Client: The site is a stretch of helices rich in leucine and isoleucine, with charged residues along its edges. A binder has to cover that oily surface without stranding the charges away from water or a partner. The target is an Arc domain DNA-binding protein from Enterobacteriaceae.

Target sequence: MAEKQVKDYDKFNLRFPDGMRDAIAERAKRNGRSMNAEILVILSNALLSEGGDDEWINRLMKVIENTEPSSDEDLEKFGLAISEAIKEVTARINKENMRLQAIADAQIKLSKKPT

Starting minibinder, 94 residues: SKFSRKEAKRIAEEAIREAYRELGEPEKAEERVRKVREEVKRGRLRYAFELLYKDNIKAFLLVILIFLRKFGRKVGSERLERNADEALEEVRRQ

Predicted starting complex, target first:
């Protein structure tokens, strides 16, 4: 079975302010992606940033850059800490996204309330 | 010790290839490997990380975790391998 294709994803109609569509298209071209793929990268990056802040990524990079393990055991301990930190932060982000989706779903249900 | 600097480099480059394959952009993998390799040779590890995360934060996280999973497997650390797999599951939900 082939992997799920972009055309089979959930879809949503998006309206852009003047100039934004062209700006995203130009960015996509520079990055060697379709416009749809570039939008997905932009959105994924935004979701991985805690409230629009990727400071946790910067902290992660600094820790990795400044750690010089002297043995396989030290690298294992470091790797356990890094993988656990990534797991904890991304799990928290996923929980927050689930809460936001539940609120959006409730709003749609209320707006479709039958008479 | 089973884990040399040469082996670490090889596994890091394979992690980049696997991450971009998983993201559906396998054609970008070799270009990313070349650029990361060049920055690491220049002692610019921070710039190598920035090449990945400024393009796609998910790619950056996948590369780190796939590297750690491969390292864990190489040194026989089932705990590290499991932790990396669990973190990968969370990142893949993004």
């Amino acid at each position: 079975m082939a992997e799920k294709q972009v055309k089979d994803y959930d879809k949503f109609n998006l309206r852009f302010p003047d100039g934004m569509r062209d700006a995203i298209a130009e960015r996509a071209k520079r990055n060697g992606r379709s416009m749809n793929a570039e939008i997905l990268v932009i959105l994924s990056n935004a979701l991985l940033s805690e409230g629009g802040d990727d400071e946790w990524i910067n902290r992660l990079m600094k820790v990795i850059e400044n750690t010089e393990p002297s043995s396989d055991e030290d690298l294992e301990k470091f790797g356990l800490a890094i993988s656990e930190a990534i797991k904890e932060v991304t799990a928290r982000i996923n929980k927050e996204n689930m809460r936001l989706q539940a609120i959006a779903d409730a709003q749609i249900k209320l707006s479709k309330k039958p008479t | 010790s089973k884990f040399s600097r040469k082996e670490a480099k090889r596994i890091a480059e394979e992690a980049i290839r696997e991450a971009y394959r998983e993201l559906g952009e396998p054609e970008k993998a070799e270009e990313r490997v070349r650029k990361v390799r060049e920055e690491v040779k220049r002692g610019r590890l921070r710039y190598a990380f920035e090449l990945l995360y400024k393009d796609n934060i998910k790619a950056f996280l996948l590369v780190i975790l796939i590297f750690l999973r491969k390292f864990g497997r190489k040194v026989g650390s089932e705990r590290l391998e499991r932790n990396a797999d669990e973190a990968l599951e969370e990142v893949r939900r993004q």

Consultant: All structures and binding changes here come from computation, not from experiment. Each step mutates the binder and is compared with the baseline, the best design so far.

Client: What does N83→G + Q94→M do?

Consultant: Binder N83 only grazes target L80, S83 and E84, while Q94 rests on target L48 and hydrogen-bonds to N94. The pair ranks better and becomes the baseline. M94 lies against target T90 and keeps a backbone-mediated hydrogen bond to N94. Binder A87 gains target S83, though links to target N31 and R33 disappear. Closer packing may explain the gain, but neither mutation can be credited alone.

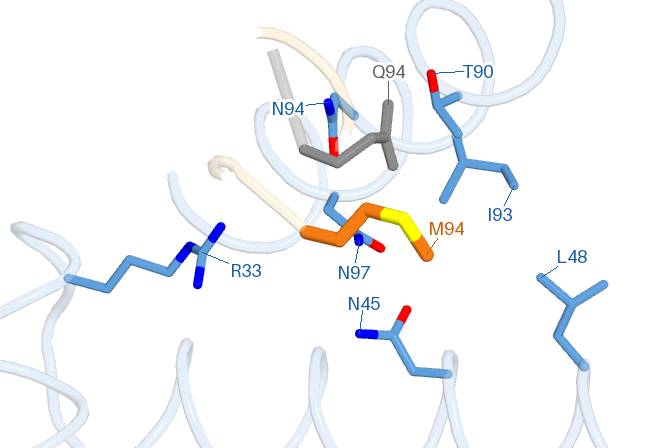
Q94→M near target L48, T90 and N94, with the old side chain gray, the new one orange and target residues blue. These views use one predicted model apiece and draw its polar contacts as dashes; some don't hold up in repeat predictions, and the text doesn't count them.

Client: And A84→I + M94→R?

Consultant: Binder A84 brushes target S83, and M94 sits on target T90. This ranks far worse. I84 packs against S83, while R94 moves to target L48 and I93. A charge among those hydrocarbons may be costly, though the bulkier I84 could contribute.

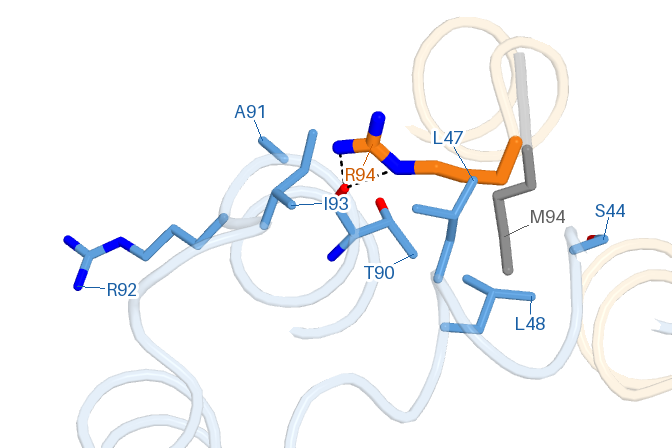
M94→R near target L48, T90 and I93, with the old binder overlaid on the new pose.

Client: Binder R79 leans on target L80. What about R79→K?

Consultant: It is predicted to be harmless, without a gain, so arginine stays. Lysine touches the same leucine, suggesting that either side chain's hydrocarbon stem serves.

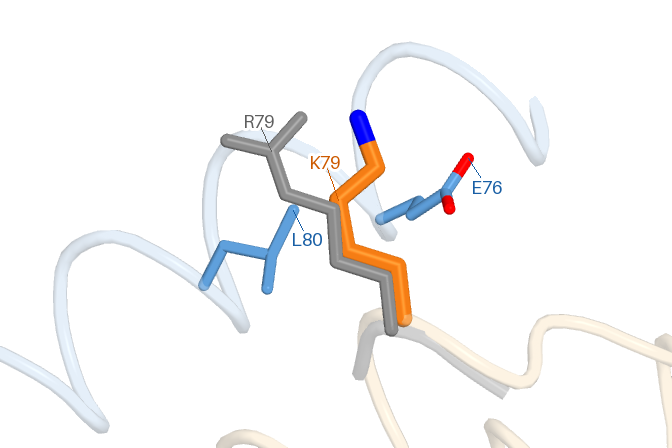
R79→K beside target E76 and L80.

Client: How does R46→K fare?

Consultant: Binder R46 touches target M61 and forms a salt bridge with E65. The ranking hardly moves, and the baseline stands. K46 packs against E65 with a backbone-mediated hydrogen bond, which may offset the missing bridge.

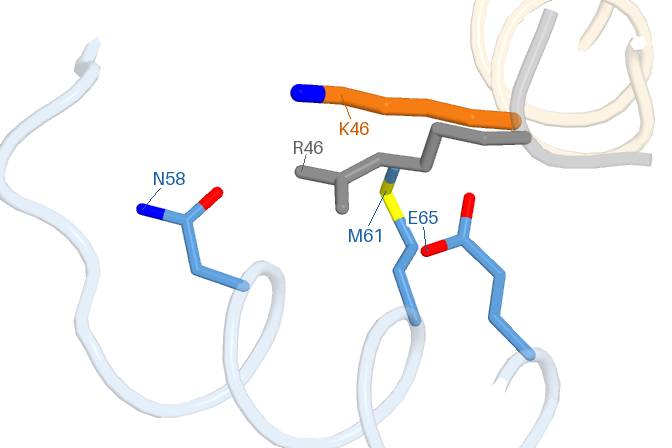
R46→K beside target M61 and E65.

Client: What happens with S77→P + R79→F?

Consultant: Binder S77, in a loop, hydrogen-bonds to target E76, and R79 covers target L80. The pair is computed to be strongly unfavorable. No reliable bound arrangement emerges, so there are no new contacts to read. Proline removes the hydroxyl and restricts the loop, a plausible cost that cannot be separated from the effect of F79.

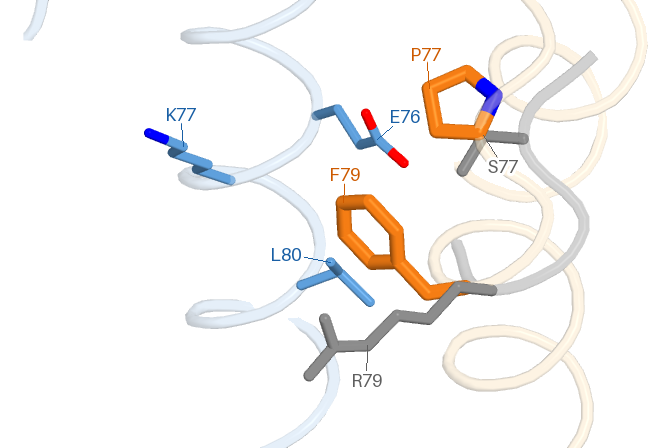
S77→P + R79→F near target E76 and L80, with the variant overlaid on the earlier pose.

Client: And S1→H + L65→Q?

Consultant: Binder S1 hydrogen-bonds to target D72, while L65 meets target S83 and I86. The result is about level and is not kept. H1 skims the target around P69, and Q65 only just reaches I86. The binder also shifts, bringing its L45 onto target M61 and I64 and its R46 into a salt bridge with target D54, perhaps compensating for packing lost elsewhere.

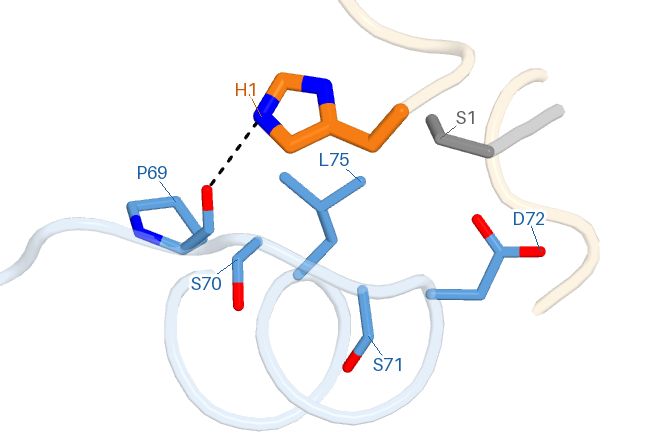
S1→H near target P69, S70, S71, D72 and L75.

Client: Binder L68 lies over target G79 and I82. What does L68→F do?

Consultant: It is expected to enhance affinity and joins the baseline. F68 keeps those neighbors and adds target L75 and F78. Glycine has no side chain, so G79 probably leaves a hollow on the target helix that a broad ring fills better than leucine.

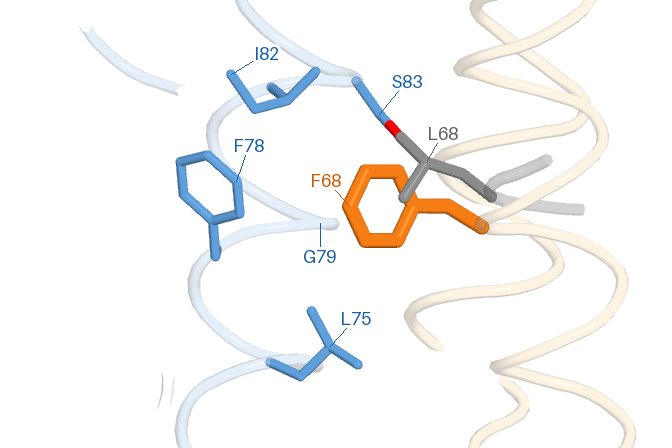
L68→F among target L75, F78, G79 and I82.

Client: What about F49→L + F60→L?

Consultant: Binder F49 contacts target M61 and I64, and F60 contacts target I57, L60 and M61. The pair is predicted to be helpful, and both are carried forward. L49 keeps its partners, binder L60 retains only M61, and binder L45 reaches target I64, while binder V91 leaves T90. Smaller side chains may let the helices settle around M61, though the contacts alone do not clearly explain the gain.

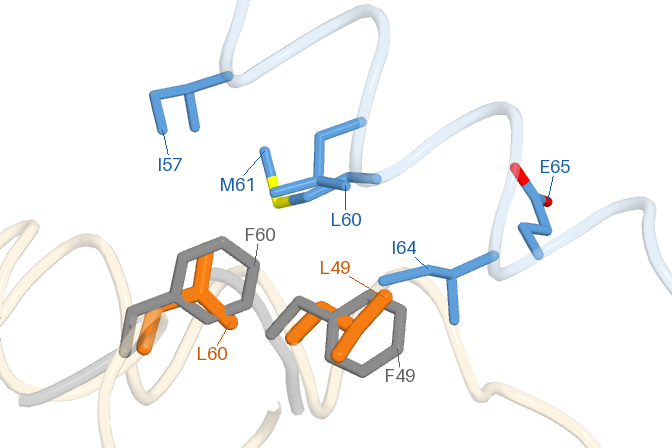
F49→L + F60→L around target I57, M61 and I64.

Client: Does G83→A matter?

Consultant: Binder G83 makes only glancing contact with target S83. The mutation is computed to be neutral, so glycine remains. Alanine lightly brushes target L80 and S83, apparently too little to matter.

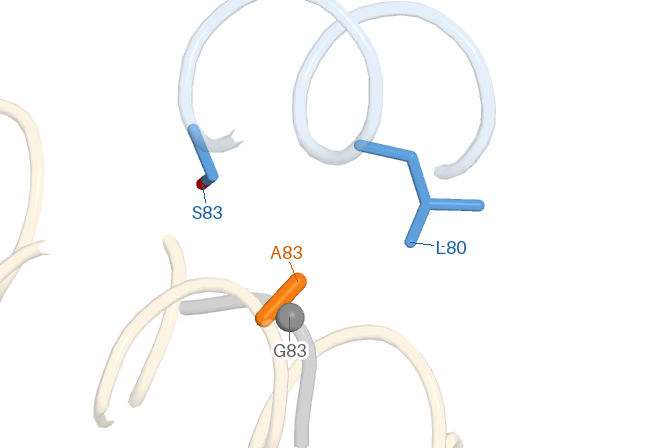
G83→A beside target L80 and S83.

Client: And E90→K?

Consultant: Binder E90 rests on target A91 and hydrogen-bonds to target N94. The mutation is expected to reduce affinity sharply, and the binder can no longer be placed with confidence. Reversing the charge may disrupt that hydrogen bonding and repel nearby target K87.

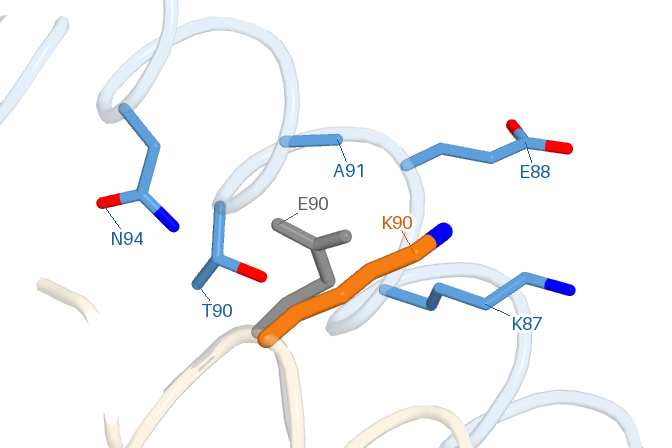
E90→K near target K87, A91 and N94, with the variant overlaid on the earlier pose.

Client: What comes of L65→S + R93→N?

Consultant: Binder L65 packs against target S83 and I86, while R93 grazes target N94. This step ranks worse. S65 scarcely reaches I86, and N93 makes a backbone-mediated hydrogen bond to target R33. Lost hydrophobic cover may matter, but glutamine at binder position 65 is tolerated in the earlier pair, so serine's small size or the loss of R93 could be responsible.

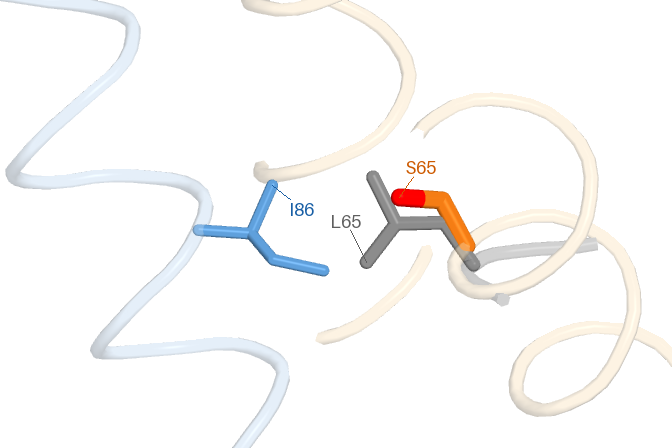
L65→S beside target I86, with the old binder overlaid on the new pose.

Client: How about I57→V + G83→A?

Consultant: Binder I57 touches the target's own I57, and G83 skims target S83. Predicted affinity is essentially unchanged, and neither is adopted. Valine preserves the contact and alanine again adds little, so isoleucine's extra carbon seems dispensable.

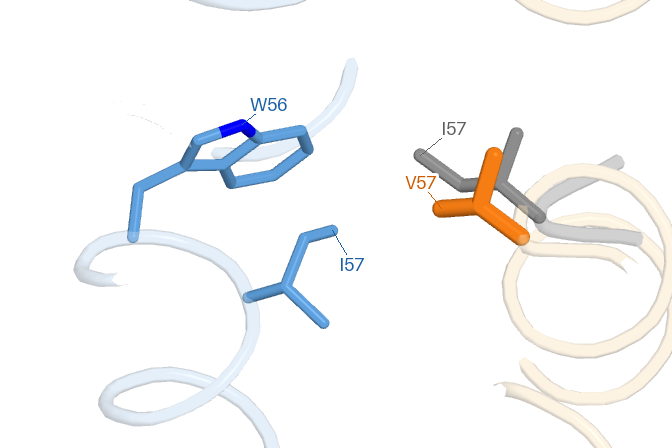
I57→V beside target W56 and I57.

Client: What does F68→E + A87→Y give?

Consultant: Binder F68 spans target L75, F78, G79 and I82, and A87 sits against target S83 and K87. The pair is predicted to be very harmful, with no dependable complex to inspect. Glutamate would put a charge in an oily hollow, and tyrosine might crowd a space suited to alanine. Either could account for it.

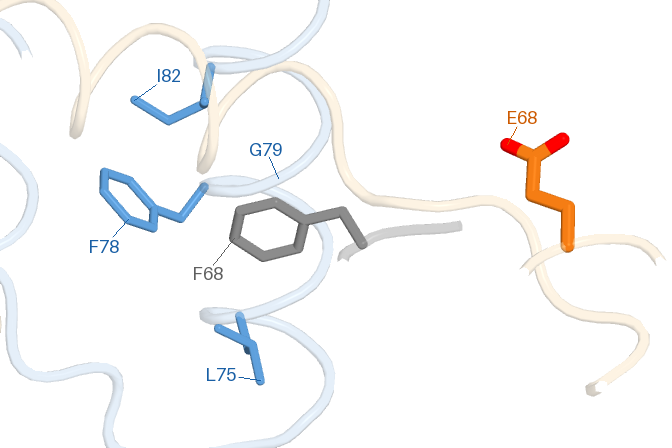
F68→E among target L75, F78, G79 and I82, with the variant overlaid on the earlier pose.

Client: And M94→R by itself?

Consultant: Binder M94 lies on target T90. Arginine alone ranks far worse and leaves the binding mode uncertain. It therefore needs no help from A84→I to do damage. Its charge is probably ill suited to this partly hydrophobic spot, which also lies near target R92 and K95.

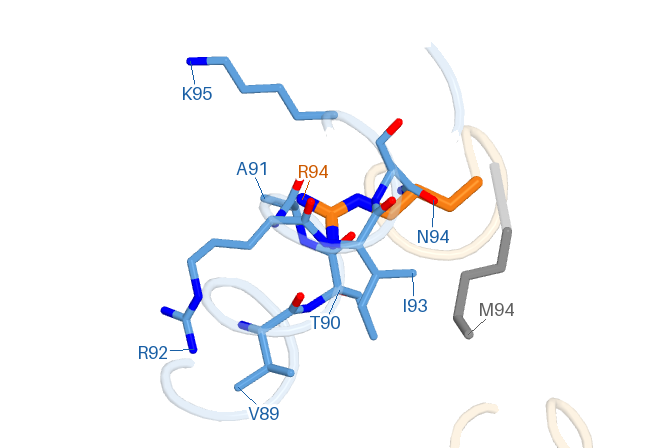
M94→R near target T90, R92 and K95, with the variant overlaid on the earlier pose.

Client: What about F3→L + L61→W?

Consultant: Binder F3 touches target L75, and L61 meets target W56 and I86. Together they are computed to be highly unfavorable. L3 trades its packing for a backbone-mediated hydrogen bond to target D72. W61 adds target L60, but the salt bridge to target E65 goes, and binder L60 and I64 lose target M61 and I64. The large indole may wedge the helices apart.

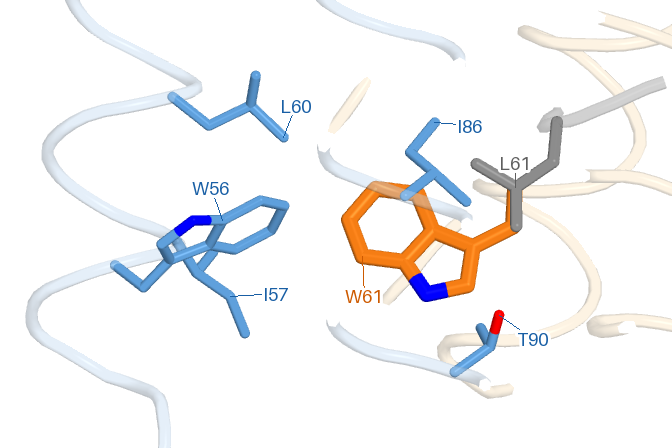
L61→W among target W56, L60 and I86.

Client: And S1→A + F68→M?

Consultant: Binder S1 now only brushes target D72, while F68 covers the hollow at target G79. This is expected to reduce affinity greatly. The binder shifts, and neither new residue holds a consistent contact. Losing the ring is the likelier cause, although leucine also manages without one. Methionine's flexibility may be the difference, but it is not tested alone.

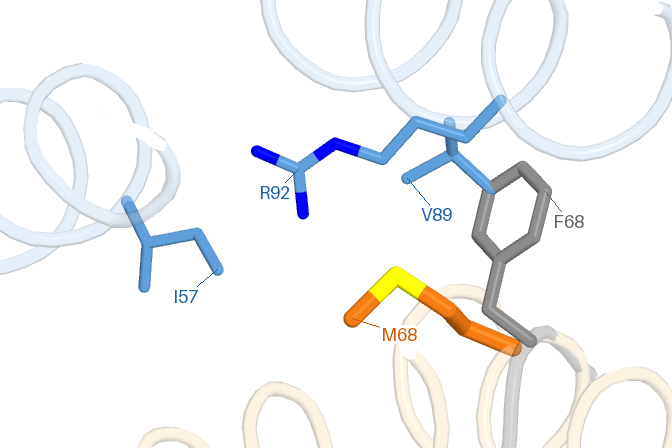
F68→M with target I57, V89 and R92, the old binder overlaid on the new pose.

Client: How does E50→N + L80→F do?

Consultant: Binder E50 lies against target M61, and binder L80 against target E76, G79 and L80. The variant ranks far worse and yields no trustworthy placement. A further ring near G79 might overcrowd the surface, but there are no contacts to confirm that or to clear N50.

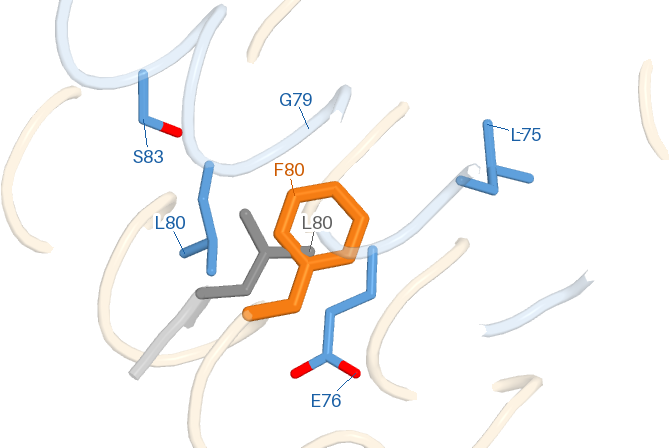
L80→F near target E76, G79 and L80.

Client: What happens with L61→W + F71→N?

Consultant: Binder L61 contacts target W56 and I86, and F71 covers target D72, L75 and E76. The pair is predicted to be harmful. W61 touches target L60 and I86, while N71 keeps only L75. Despite new contacts near the binder's N-terminus, packing on target I64 and F78 is lost. Both tryptophan variants loosen contact with target I64, which suggests excess bulk, though each carries another mutation.

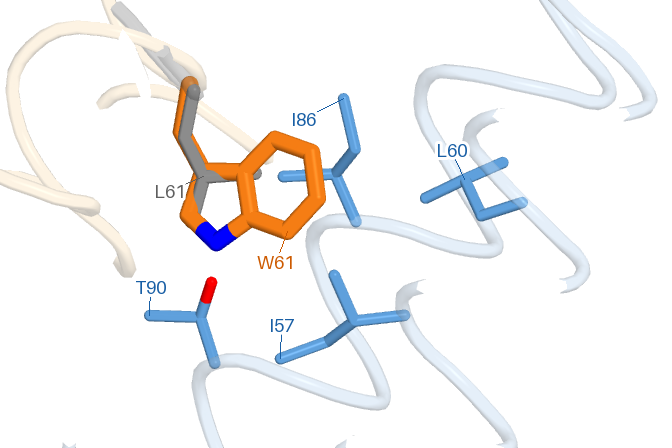
L61→W near target L60 and I86, with the old binder overlaid on the new pose.

Client: And I57→F + F68→Q?

Consultant: Binder I57 meets target I57, and F68 spans target L75, F78, G79 and I82. The combination is computed to be severely unfavorable. F57 adds target W56 and I93, but Q68 retains only G79, and binder F71 loses target D72 and E76. A polar amide probably covers this patch too poorly for packing elsewhere to compensate.

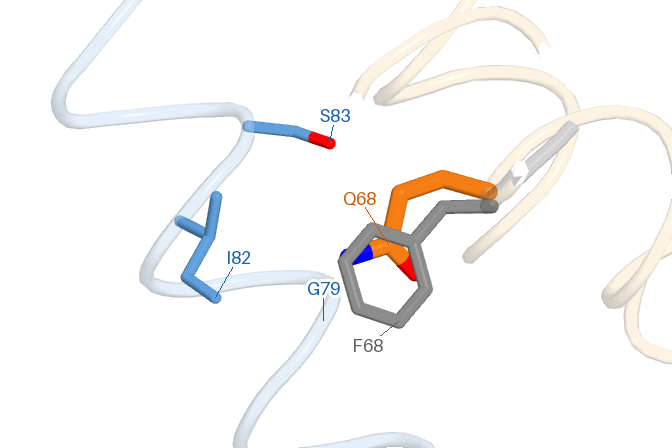
F68→Q near target G79, I82 and S83, with the old binder overlaid on the new pose.

Client: Which design is best overall?

Consultant: The one carrying F49→L + F60→L + L68→F + N83→G + Q94→M. It ranks far better than the start, and its interface is predicted with confidence.

Its sequence: SKFSRKEAKRIAEEAIREAYRELGEPEKAEERVRKVREEVKRGRLRYALELLYKDNIKALLLVILIFFRKFGRKVGSERLERGADEALEEVRRM

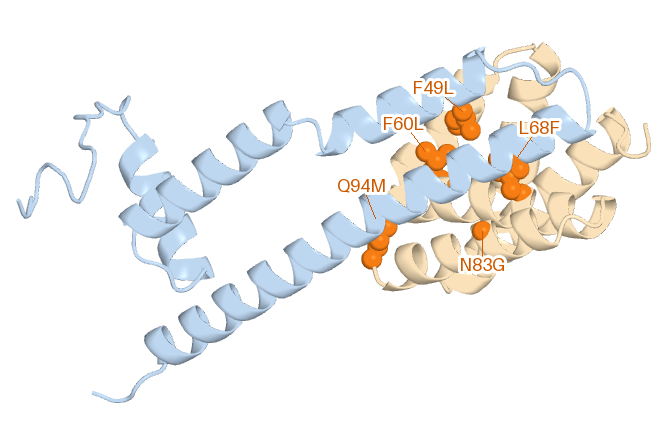
The whole final complex, with the target pale blue, the binder pale orange and side chains that differ from the start as orange spheres.

Client: So what does this target want from a binder?

Consultant: The predictions favor a hydrophobic face with side chains sized to each spot. The clearest case is phenylalanine at binder position 68, over target G79. Leucines at binder 49 and 60 are favored as a pair around target M61. Binder L61 and L65 cover target I86, while binder Y53, I57, I64, F71 and L80 extend the face and M94 meets target T90.

At the rim, the modelled interface pairs binder E90 with target N94, S77 with E76, R46 with E65 and E86 with K87. Conservative swaps look tolerable at binder 46, 57 and 79, as does glycine or alanine at 83.

The predictions argue most directly against lysine at binder 90 and arginine at 94. On the weaker evidence of paired mutations, they also disfavor polar or flexible replacements for F68, proline at 77, and added bulk at 61, 80 or 87.